User: A phenylalanine sits on a strand at the binding site of my target, GDP-mannose pyrophosphatase from Acidobacteriota. How does my 68-residue minibinder meet it?

Target: MKVRPWQVEAARTEFDHPLLQLEAQELRAGADRRQAVVLRSADWVNVIPLIEGEPGADGKGATVVLIRQWRFGRAAESLEIPGGIVEPGEEAGVAAARELHEETGYRPGTVERLGEVEPNPAILDNVCSLWLARDLVHTGDPIGDGSEELEVVHVPLAEIPELIARGEISHSLVVTAFYFYARRYGFS

Starting binder: SMSEQEDAQMILAALIAAQILLESGAMTFEEVREKLFGDAGALERDENGRLRVANPERLRERFRRARQ

Modelled complex:
């Protein structure tokens, strides 16, 4: 059966928050009609915080700053990179640096865009941009809003491929961020 | 039916929205429960902390009434 574009004929906002709207849609393709539900969401960022090794070491001494937090959906801890929601009017690279600082206490000297993905195009209309942060300065403890329990974890960059292969790093956005990193820089 | 499919999709979308709002810190659990789900047999956490709807039929009925 051929895939057809569906046109939105009517839409109702069923829940409205500055960062997220739940929208019920009535759609048409030719003579056919259906309904769908879409979450209109602010964009997201994820950022790989990299501490470089010694000059000439070809990245072998590099360290990645990760976070460990409880994820209610899986009912277990997850080893991830920092990330969060892009605020209204905020540039994505600025959001990446802000989330990194809030969650780890590191302020980056530079941020570089690695790529972009759609987190869940079946339901969400947003993108998540993926970033590399370098020249980190540790300015203090994570700022957080006081309700989040996060552990900062330092992991050798060279160990990331095996952590992913064993499923110790399993969040799709995190794996994808490292895919974009490796395509550009390798892990060794 | 169309109405049943729409109700199921709305409940799923509401649970996903709740998770996003809670994880981002944009709303507390009590705020999400009250503003998105209401009182009747709605949002709770199971023994593993995962979100669920305690009484899906009452929530479906609430969504039907809100559309009228």
């Amino acid at each position: 059966m051929k895939v057809r574009p569906w046109q939105v004929e009517a839409a109702r906002t069923e829940f409205d928050h500055p960062l997220l709207q739940l929208e019920a849609q009535e759609l048409r393709a030719g003579a056919d009609r259906r309904q769908a539900v879409v979450l209109r969401s602010a964009d997201w960022v994820n950022v790989i915080p990299l501490i470089e090794g010694e000059p000439g070491a070809d990245g072998k001494g590099a360290t990645v700053v990760l976070i460990r937090q409880w994820r209610f959906g899986r009912a277990a801890e997850s080893l991830e990179i920092p990330g969060g929601i892009v605020e209204p009017g905020e540039e994505a690279g600025v959001a990446a640096a802000r989330e990194l600082h809030e969650e780890t206490g590191y302020r980056p000297g530079t941020v570089e865009r690695l790529g972009e993905v759609e987190p869940n195009p079946a339901i969400l209309d947003n993108v998540c941009s993926l970033w590399l942060a370098r020249d980190l300065v540790h300015t203090g403890d994570p700022i957080g809003d006081g309700s989040e329990e996060l552990e900062v974890v330092h992991v050798p960059l060279a160990e990331i491929p095996e952590l992913i292969a064993r499923g110790e790093i399993s969040h799709s956005l995190v794996v994808t961020a490292f895919y974009f990193y490796a395509r550009r820089y390798g892990f060794s | 039916s169309m109405s049943e499919q729409e109700d199921a999709q709305m409940i799923l979308a509401a649970l996903i929205a709740a998770q996003i709002l809670l994880e981002s810190g944009a709303m507390t659990f009590e705020e999400v429960r009250e503003k998105l789900f209401g009182d009747a047999g709605a949002l709770e956490r199971d023994e593993n902390g995962r979100l669920r709807v305690a009484n899906p039929e009452r929530l479906r009925e609430r969504f039907r009434r809100a559309r009228q």

Reply: Binder Leu21 and Leu36 rest against that residue, target Phe15. Along the binder's first helix, Met10, Ala13, Ile16, Ala17 and Ile20 cover a hydrophobic patch of target Leu20, Leu22, Val37 and Leu39, while binder Glu23 forms a salt bridge with target Arg71. All structures and binding effects here are computed, not measured, and may be mistaken.

User: Is binding worse or better with Gly49Ile + Arg50His?

Reply: Worse, by prediction. In the binder's second strand, Gly49 grazes target Phe72 and Arg50 lies against target Gly73. The variant has no reliable placement, so contacts cannot explain the decline.

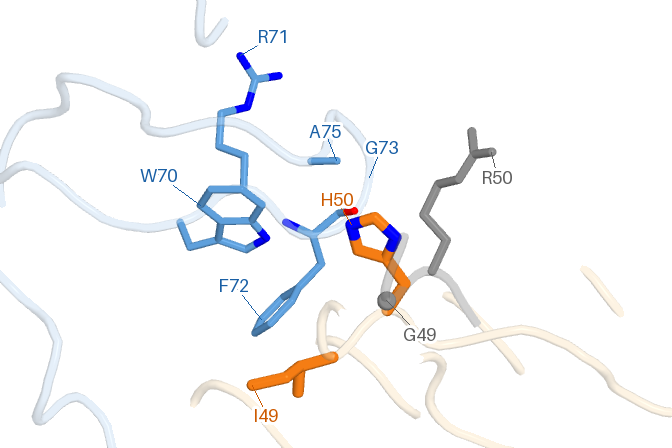
Gly49Ile + Arg50His beside target Trp70, Arg71, Phe72 and Gly73, with old side chains gray, new ones orange and target residues blue. Each close-up shows one of several predicted models, with close polar atoms joined by dashes; the text counts only contacts that most of the models share.

User: What is the expected outcome of Gln9Leu + Gln19Val + Asn48Gly?

Reply: Probably diminished binding. The original residues make only glancing contacts: Gln9 with target Val37, and Gln19 and Asn48 around target Phe72. Where their replacements sit is uncertain.

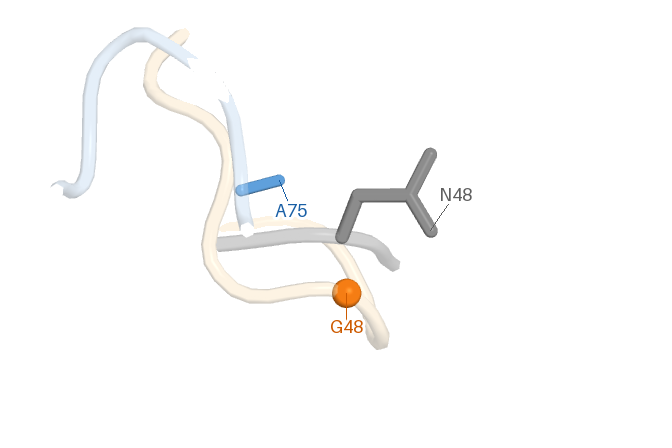
Asn48Gly near target Ala75.

User: Would Leu12Ile + Leu36Tyr + Arg50Glu tighten or loosen the grip?

Reply: Loosen it, the prediction says. Beforehand, binder Leu12 brushes target Ile123, Leu36 in the second helix meets target Phe15, and Arg50 meets target Gly73. The mutations alter shape, bulk and charge together, and no dependable complex emerges to separate their effects.

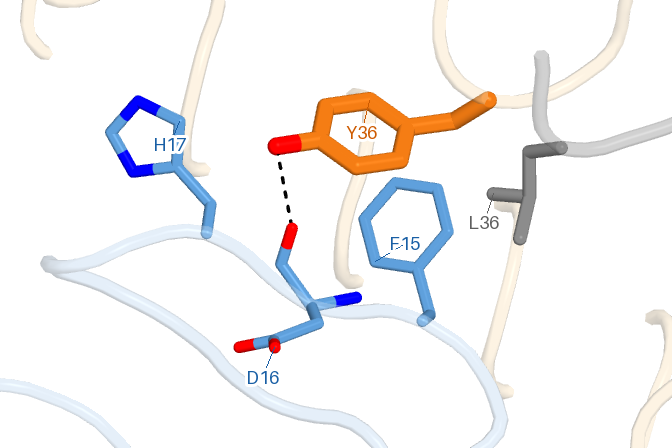
Leu36Tyr beside target Phe15, Asp16 and His17.

User: Where does Met2Ile + Leu21Tyr + Arg45Leu stand relative to the running best?

Reply: Behind it in predicted binding, so the starting design stays. Binder Met2 has no stable contact and Arg45 skims target Phe72, but Leu21 nestles among target Phe15, His17 and Leu20. Tyrosine might crowd that spot, though the variant cannot be placed with confidence.

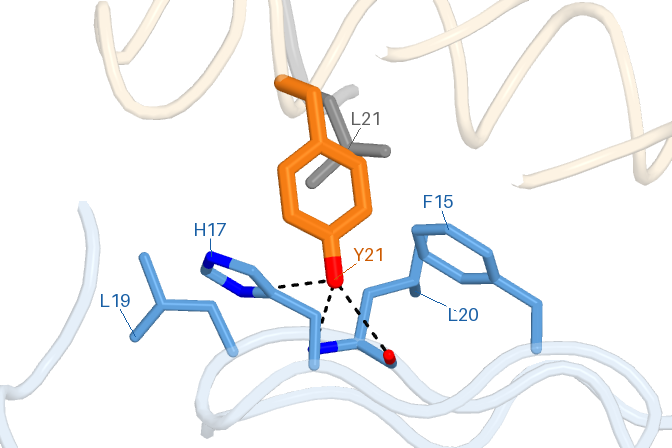
Leu21Tyr with target Phe15, His17, Leu19 and Leu20.

User: Does Leu12Met + Ser24Ala hold on more tightly?

Reply: Seemingly yes, as modelled, and it becomes the running best. In the first helix, Met12 makes no lasting contact where leucine brushed target Ile123, and Ala24 lies against target Ile85 as serine did. Alanine may suit that nonpolar neighbor better, but the contacts offer little explanation.

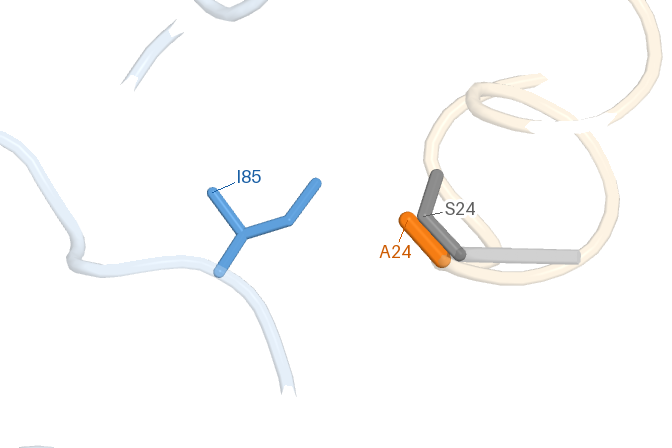
Ser24Ala beside target Ile85.

User: Is binding worse or better with Ile16Arg + Phe63Tyr + Arg64Ile?

Reply: Far better, by prediction, and all three carry forward. Binder Arg16 keeps isoleucine's contacts with target Leu39 and Ile123, plausibly through its hydrocarbon stem. In the third helix, Phe63 only grazed target Glu14; Tyr63 settles against target Glu14, Leu22 and Val37, with a backbone hydrogen bond to target Arg12. Loop residue Ile64 reaches target Gln35, where arginine had no steady partner.

Elsewhere, binder Glu6 meets target Arg34 and binder Gln9 hydrogen-bonds to the target's Val37 backbone, while binder Met10, Met27 and Arg45 shed contacts. The binder appears to reseat, and no single mutation can take the credit.

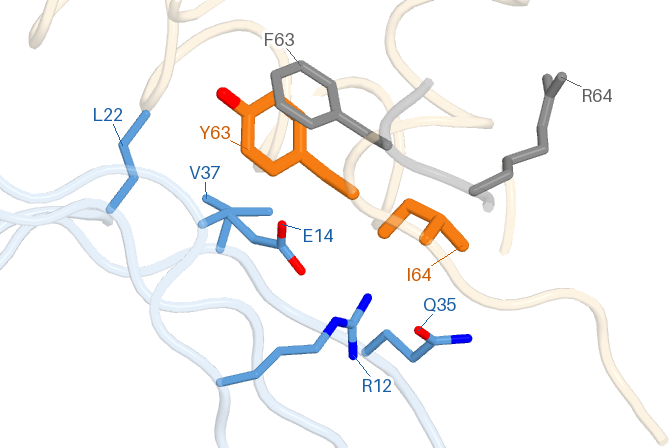
Phe63Tyr + Arg64Ile with target Arg12, Glu14, Leu22, Gln35 and Val37.

User: What binding outcome is expected from Ala13Phe + Leu22Tyr?

Reply: Probably greatly diminished binding. Binder Ala13 faces target Val37 and Ile123, and binder Leu22 touches target Phe72. No trustworthy arrangement results, but a phenyl ring may simply not fit where a methyl group sat.

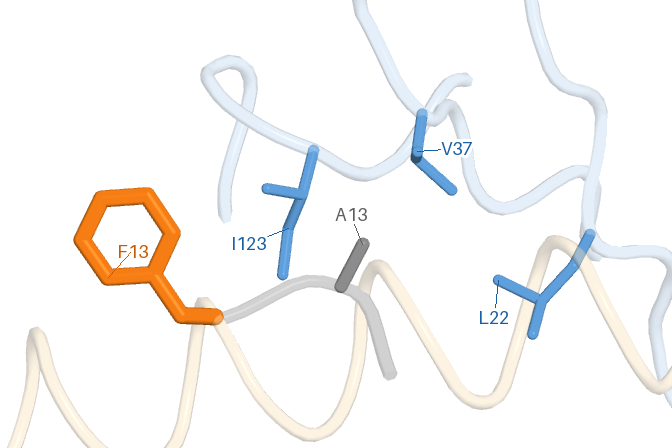
Ala13Phe, overlaid on the earlier design's pose, with target Leu22, Val37 and Ile123.

User: Would Met2Gln + Lys35Arg tighten or loosen the grip?

Reply: Tighten it, as computed, making this the running best. Binder Gln2 retains methionine's contact with target Arg34 and adds a hydrogen bond to the backbone of target Arg33, a job suited to an amide. Binder Arg35 lies on target Phe15 as lysine did, and binder Glu23 gains a bond to the target's Phe72 backbone. The new bonds may account for the gain.

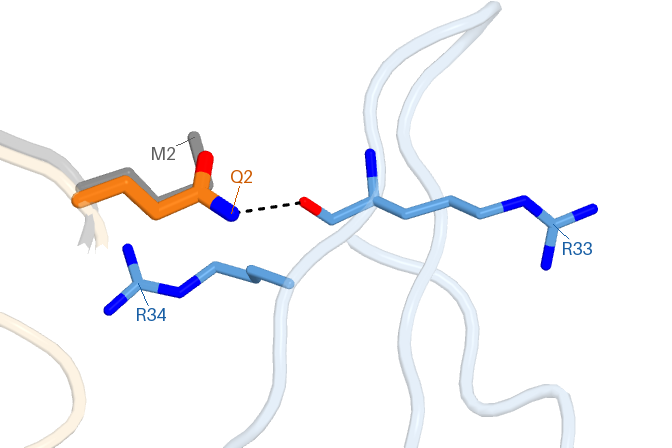
Met2Gln beside target Arg33 and Arg34.

User: Where does Glu23Asp + Arg35Leu + Ile64Arg stand against the running best?

Reply: Far behind in predicted binding. It shortens the acid that reaches target Arg71 and Phe72, replaces a partner of target Phe15, and removes the isoleucine against target Gln35. With the new binding mode unresolved, the cause stays open.

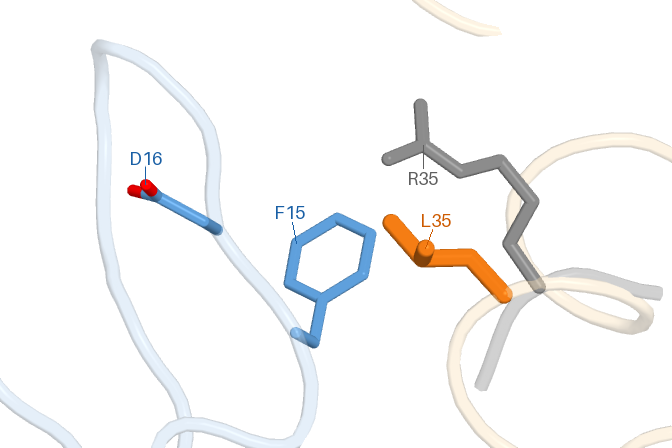
Arg35Leu, overlaid on the earlier design's pose, with target Phe15 and Asp16.

User: Does Asn48Leu + Arg65Asn hold the target more tightly?

Reply: Seemingly not; its predicted grip loosens. Binder position 48 skims target Ala75 either way. Loop residue Arg65, despite lying against the like-charged target Arg12, makes a salt bridge with target Glu26 and a backbone hydrogen bond to target Gln35. The shorter, neutral asparagine keeps none of this, which likely explains the loss.

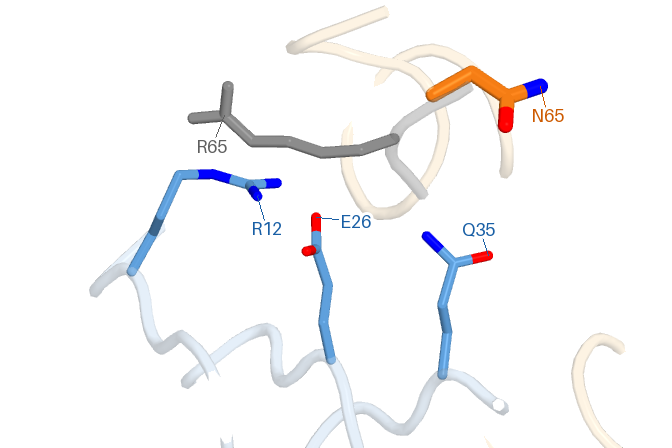
Arg65Asn with target Arg12, Glu26 and Gln35.

User: Is binding worse or better with Ala13Val + Tyr63His?

Reply: Far worse, by prediction. Binder Val13 adds target Leu22 and Leu39 to alanine's contacts, but His63 loses target Leu22 and Val37, keeping only Glu14. Binder Gln9 also loses its bond to the target's Ala122 backbone. Histidine may be too small and polar for this patch, or valine may nudge the helix outward.

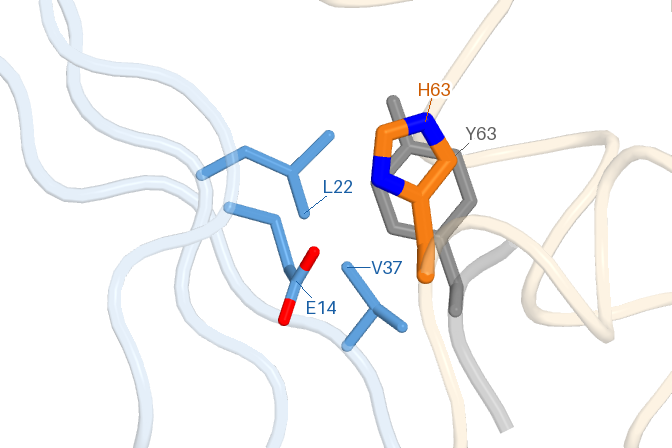
Tyr63His beside target Glu14, Leu22 and Val37.

User: What is the expected outcome of Met27Ala + Leu36Tyr?

Reply: Probably much weaker binding. Both original residues lean on target Phe15. Tyr36 still does, but Ala27 in the loop falls short, and binder Leu21 loses the ring too. This suggests the nonpolar cluster around target Phe15 matters.

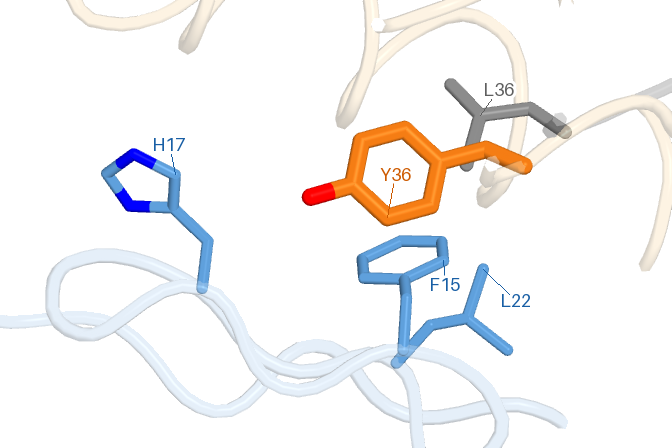
Leu36Tyr with target Phe15, His17 and Leu22.

User: Would Glu23Asp + Glu47Asp + Tyr63Phe tighten or loosen the grip?

Reply: Loosen it, as modelled. Binder Asp23 keeps the salt bridge with target Arg71 but no longer reaches target Phe72. Phe63 preserves tyrosine's contacts except target Val37, and binder position 47 stays off the interface. The shorter acid, the missing hydroxyl or both could be responsible.

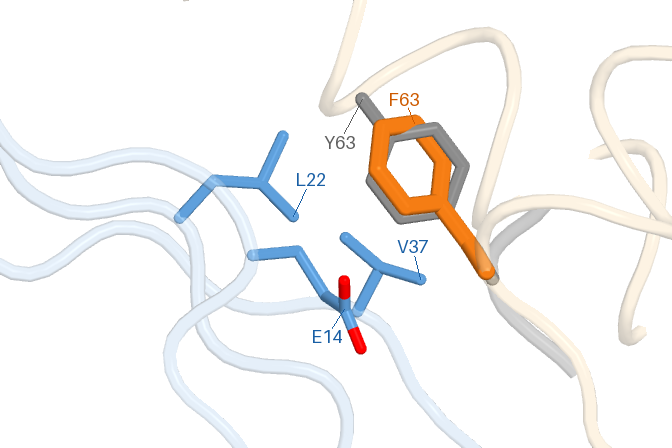
Tyr63Phe beside target Glu14, Leu22 and Val37.

User: Where does Gln9Leu + Ala14Trp + Ala17Tyr stand relative to the running best?

Reply: Far behind, the prediction says. Leucine cannot reproduce binder Gln9's side-chain bonds to the backbone of target Val37 and Ala122. Binder Ala14 grazes target Leu22, and Ala17 fits against target Leu20, Leu22 and Leu39. Large rings there might clash, though no reliable structure confirms it.

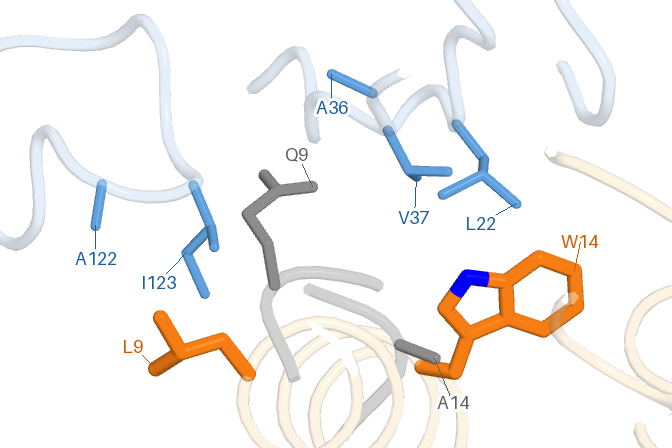
Gln9Leu + Ala14Trp with target Leu22, Ala36, Val37, Ala122 and Ile123.

User: Does Gln9Val + Arg50Glu hold on more tightly?

Reply: Seemingly not; its computed grip loosens sharply. Binder Val9 forfeits glutamine's hydrogen bonds and only skims target Val37, Ala122 and Ile123, while binder Glu23 loses its bond to target Phe72. Glu50 now touches target Arg74, replacing a like-charge pairing, but the lost bonds apparently outweigh any benefit.

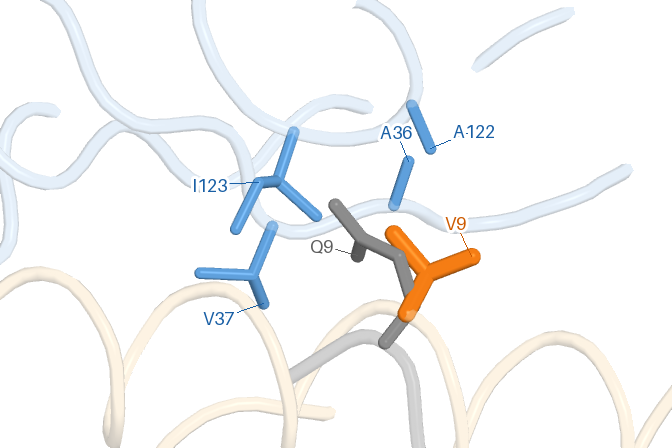
Gln9Val with target Ala36, Val37, Ala122 and Ile123.

User: Is binding worse or better with Arg35Ser + Ile64Tyr?

Reply: Neither; it is predicted to be about unchanged, so the running best stays. Binder Ser35 still touches target Phe15. Tyr64 extends isoleucine's contact with target Gln35 to Ala36 and Val37, and binder Leu21 picks up target Leu19. The broader contact brings no evident net gain.

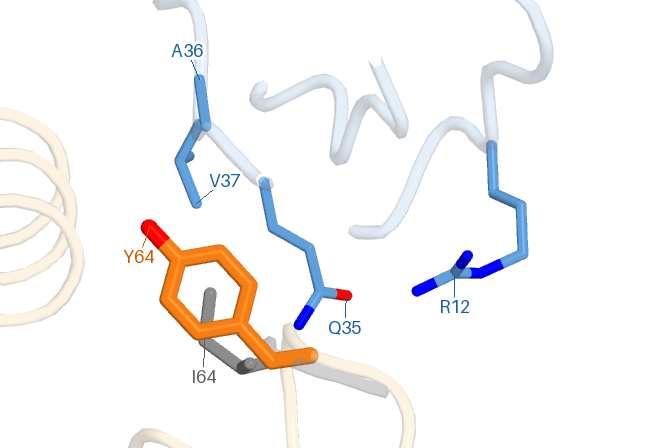
Ile64Tyr with target Arg12, Gln35, Ala36 and Val37.

User: Which design is best overall?

Reply: The one carrying Met2Gln + Leu12Met + Ile16Arg + Ser24Ala + Lys35Arg + Phe63Tyr + Arg64Ile. It is predicted to bind far better than the start, with a confidently modelled interface.

Final binder: SQSEQEDAQMIMAALRAAQILLEAGAMTFEEVRERLFGDAGALERDENGRLRVANPERLRERYIRARQ

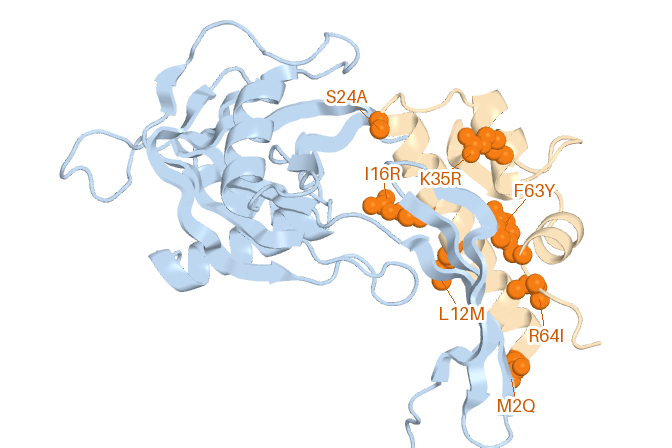
The whole final complex, with the target pale blue, the binder pale orange and side chains that differ from the start as orange spheres.

User: What does this target want from a binder?

Reply: The predictions favor a helix with small residues at positions 13 and 17 against the target's leucine and valine patch. Around them, they favor polar side chains long enough to reach the target's backbone: binder Gln2, Gln9 and Glu23, the last also pairing with target Arg71. Nonpolar binder Leu21, Met27 and Leu36 surround target Phe15. Near the binder's C-terminus, the preference is for Tyr63 over target Leu22 and Val37, isoleucine or tyrosine at 64, and Arg65 opposite target Glu26.

They disfavor bulky rings at binder positions 13 and 17, nonpolar replacements for Gln9, and shorter side chains at 23, 27, 63 and 65. Because every variant combines mutations, each of these preferences remains an inference.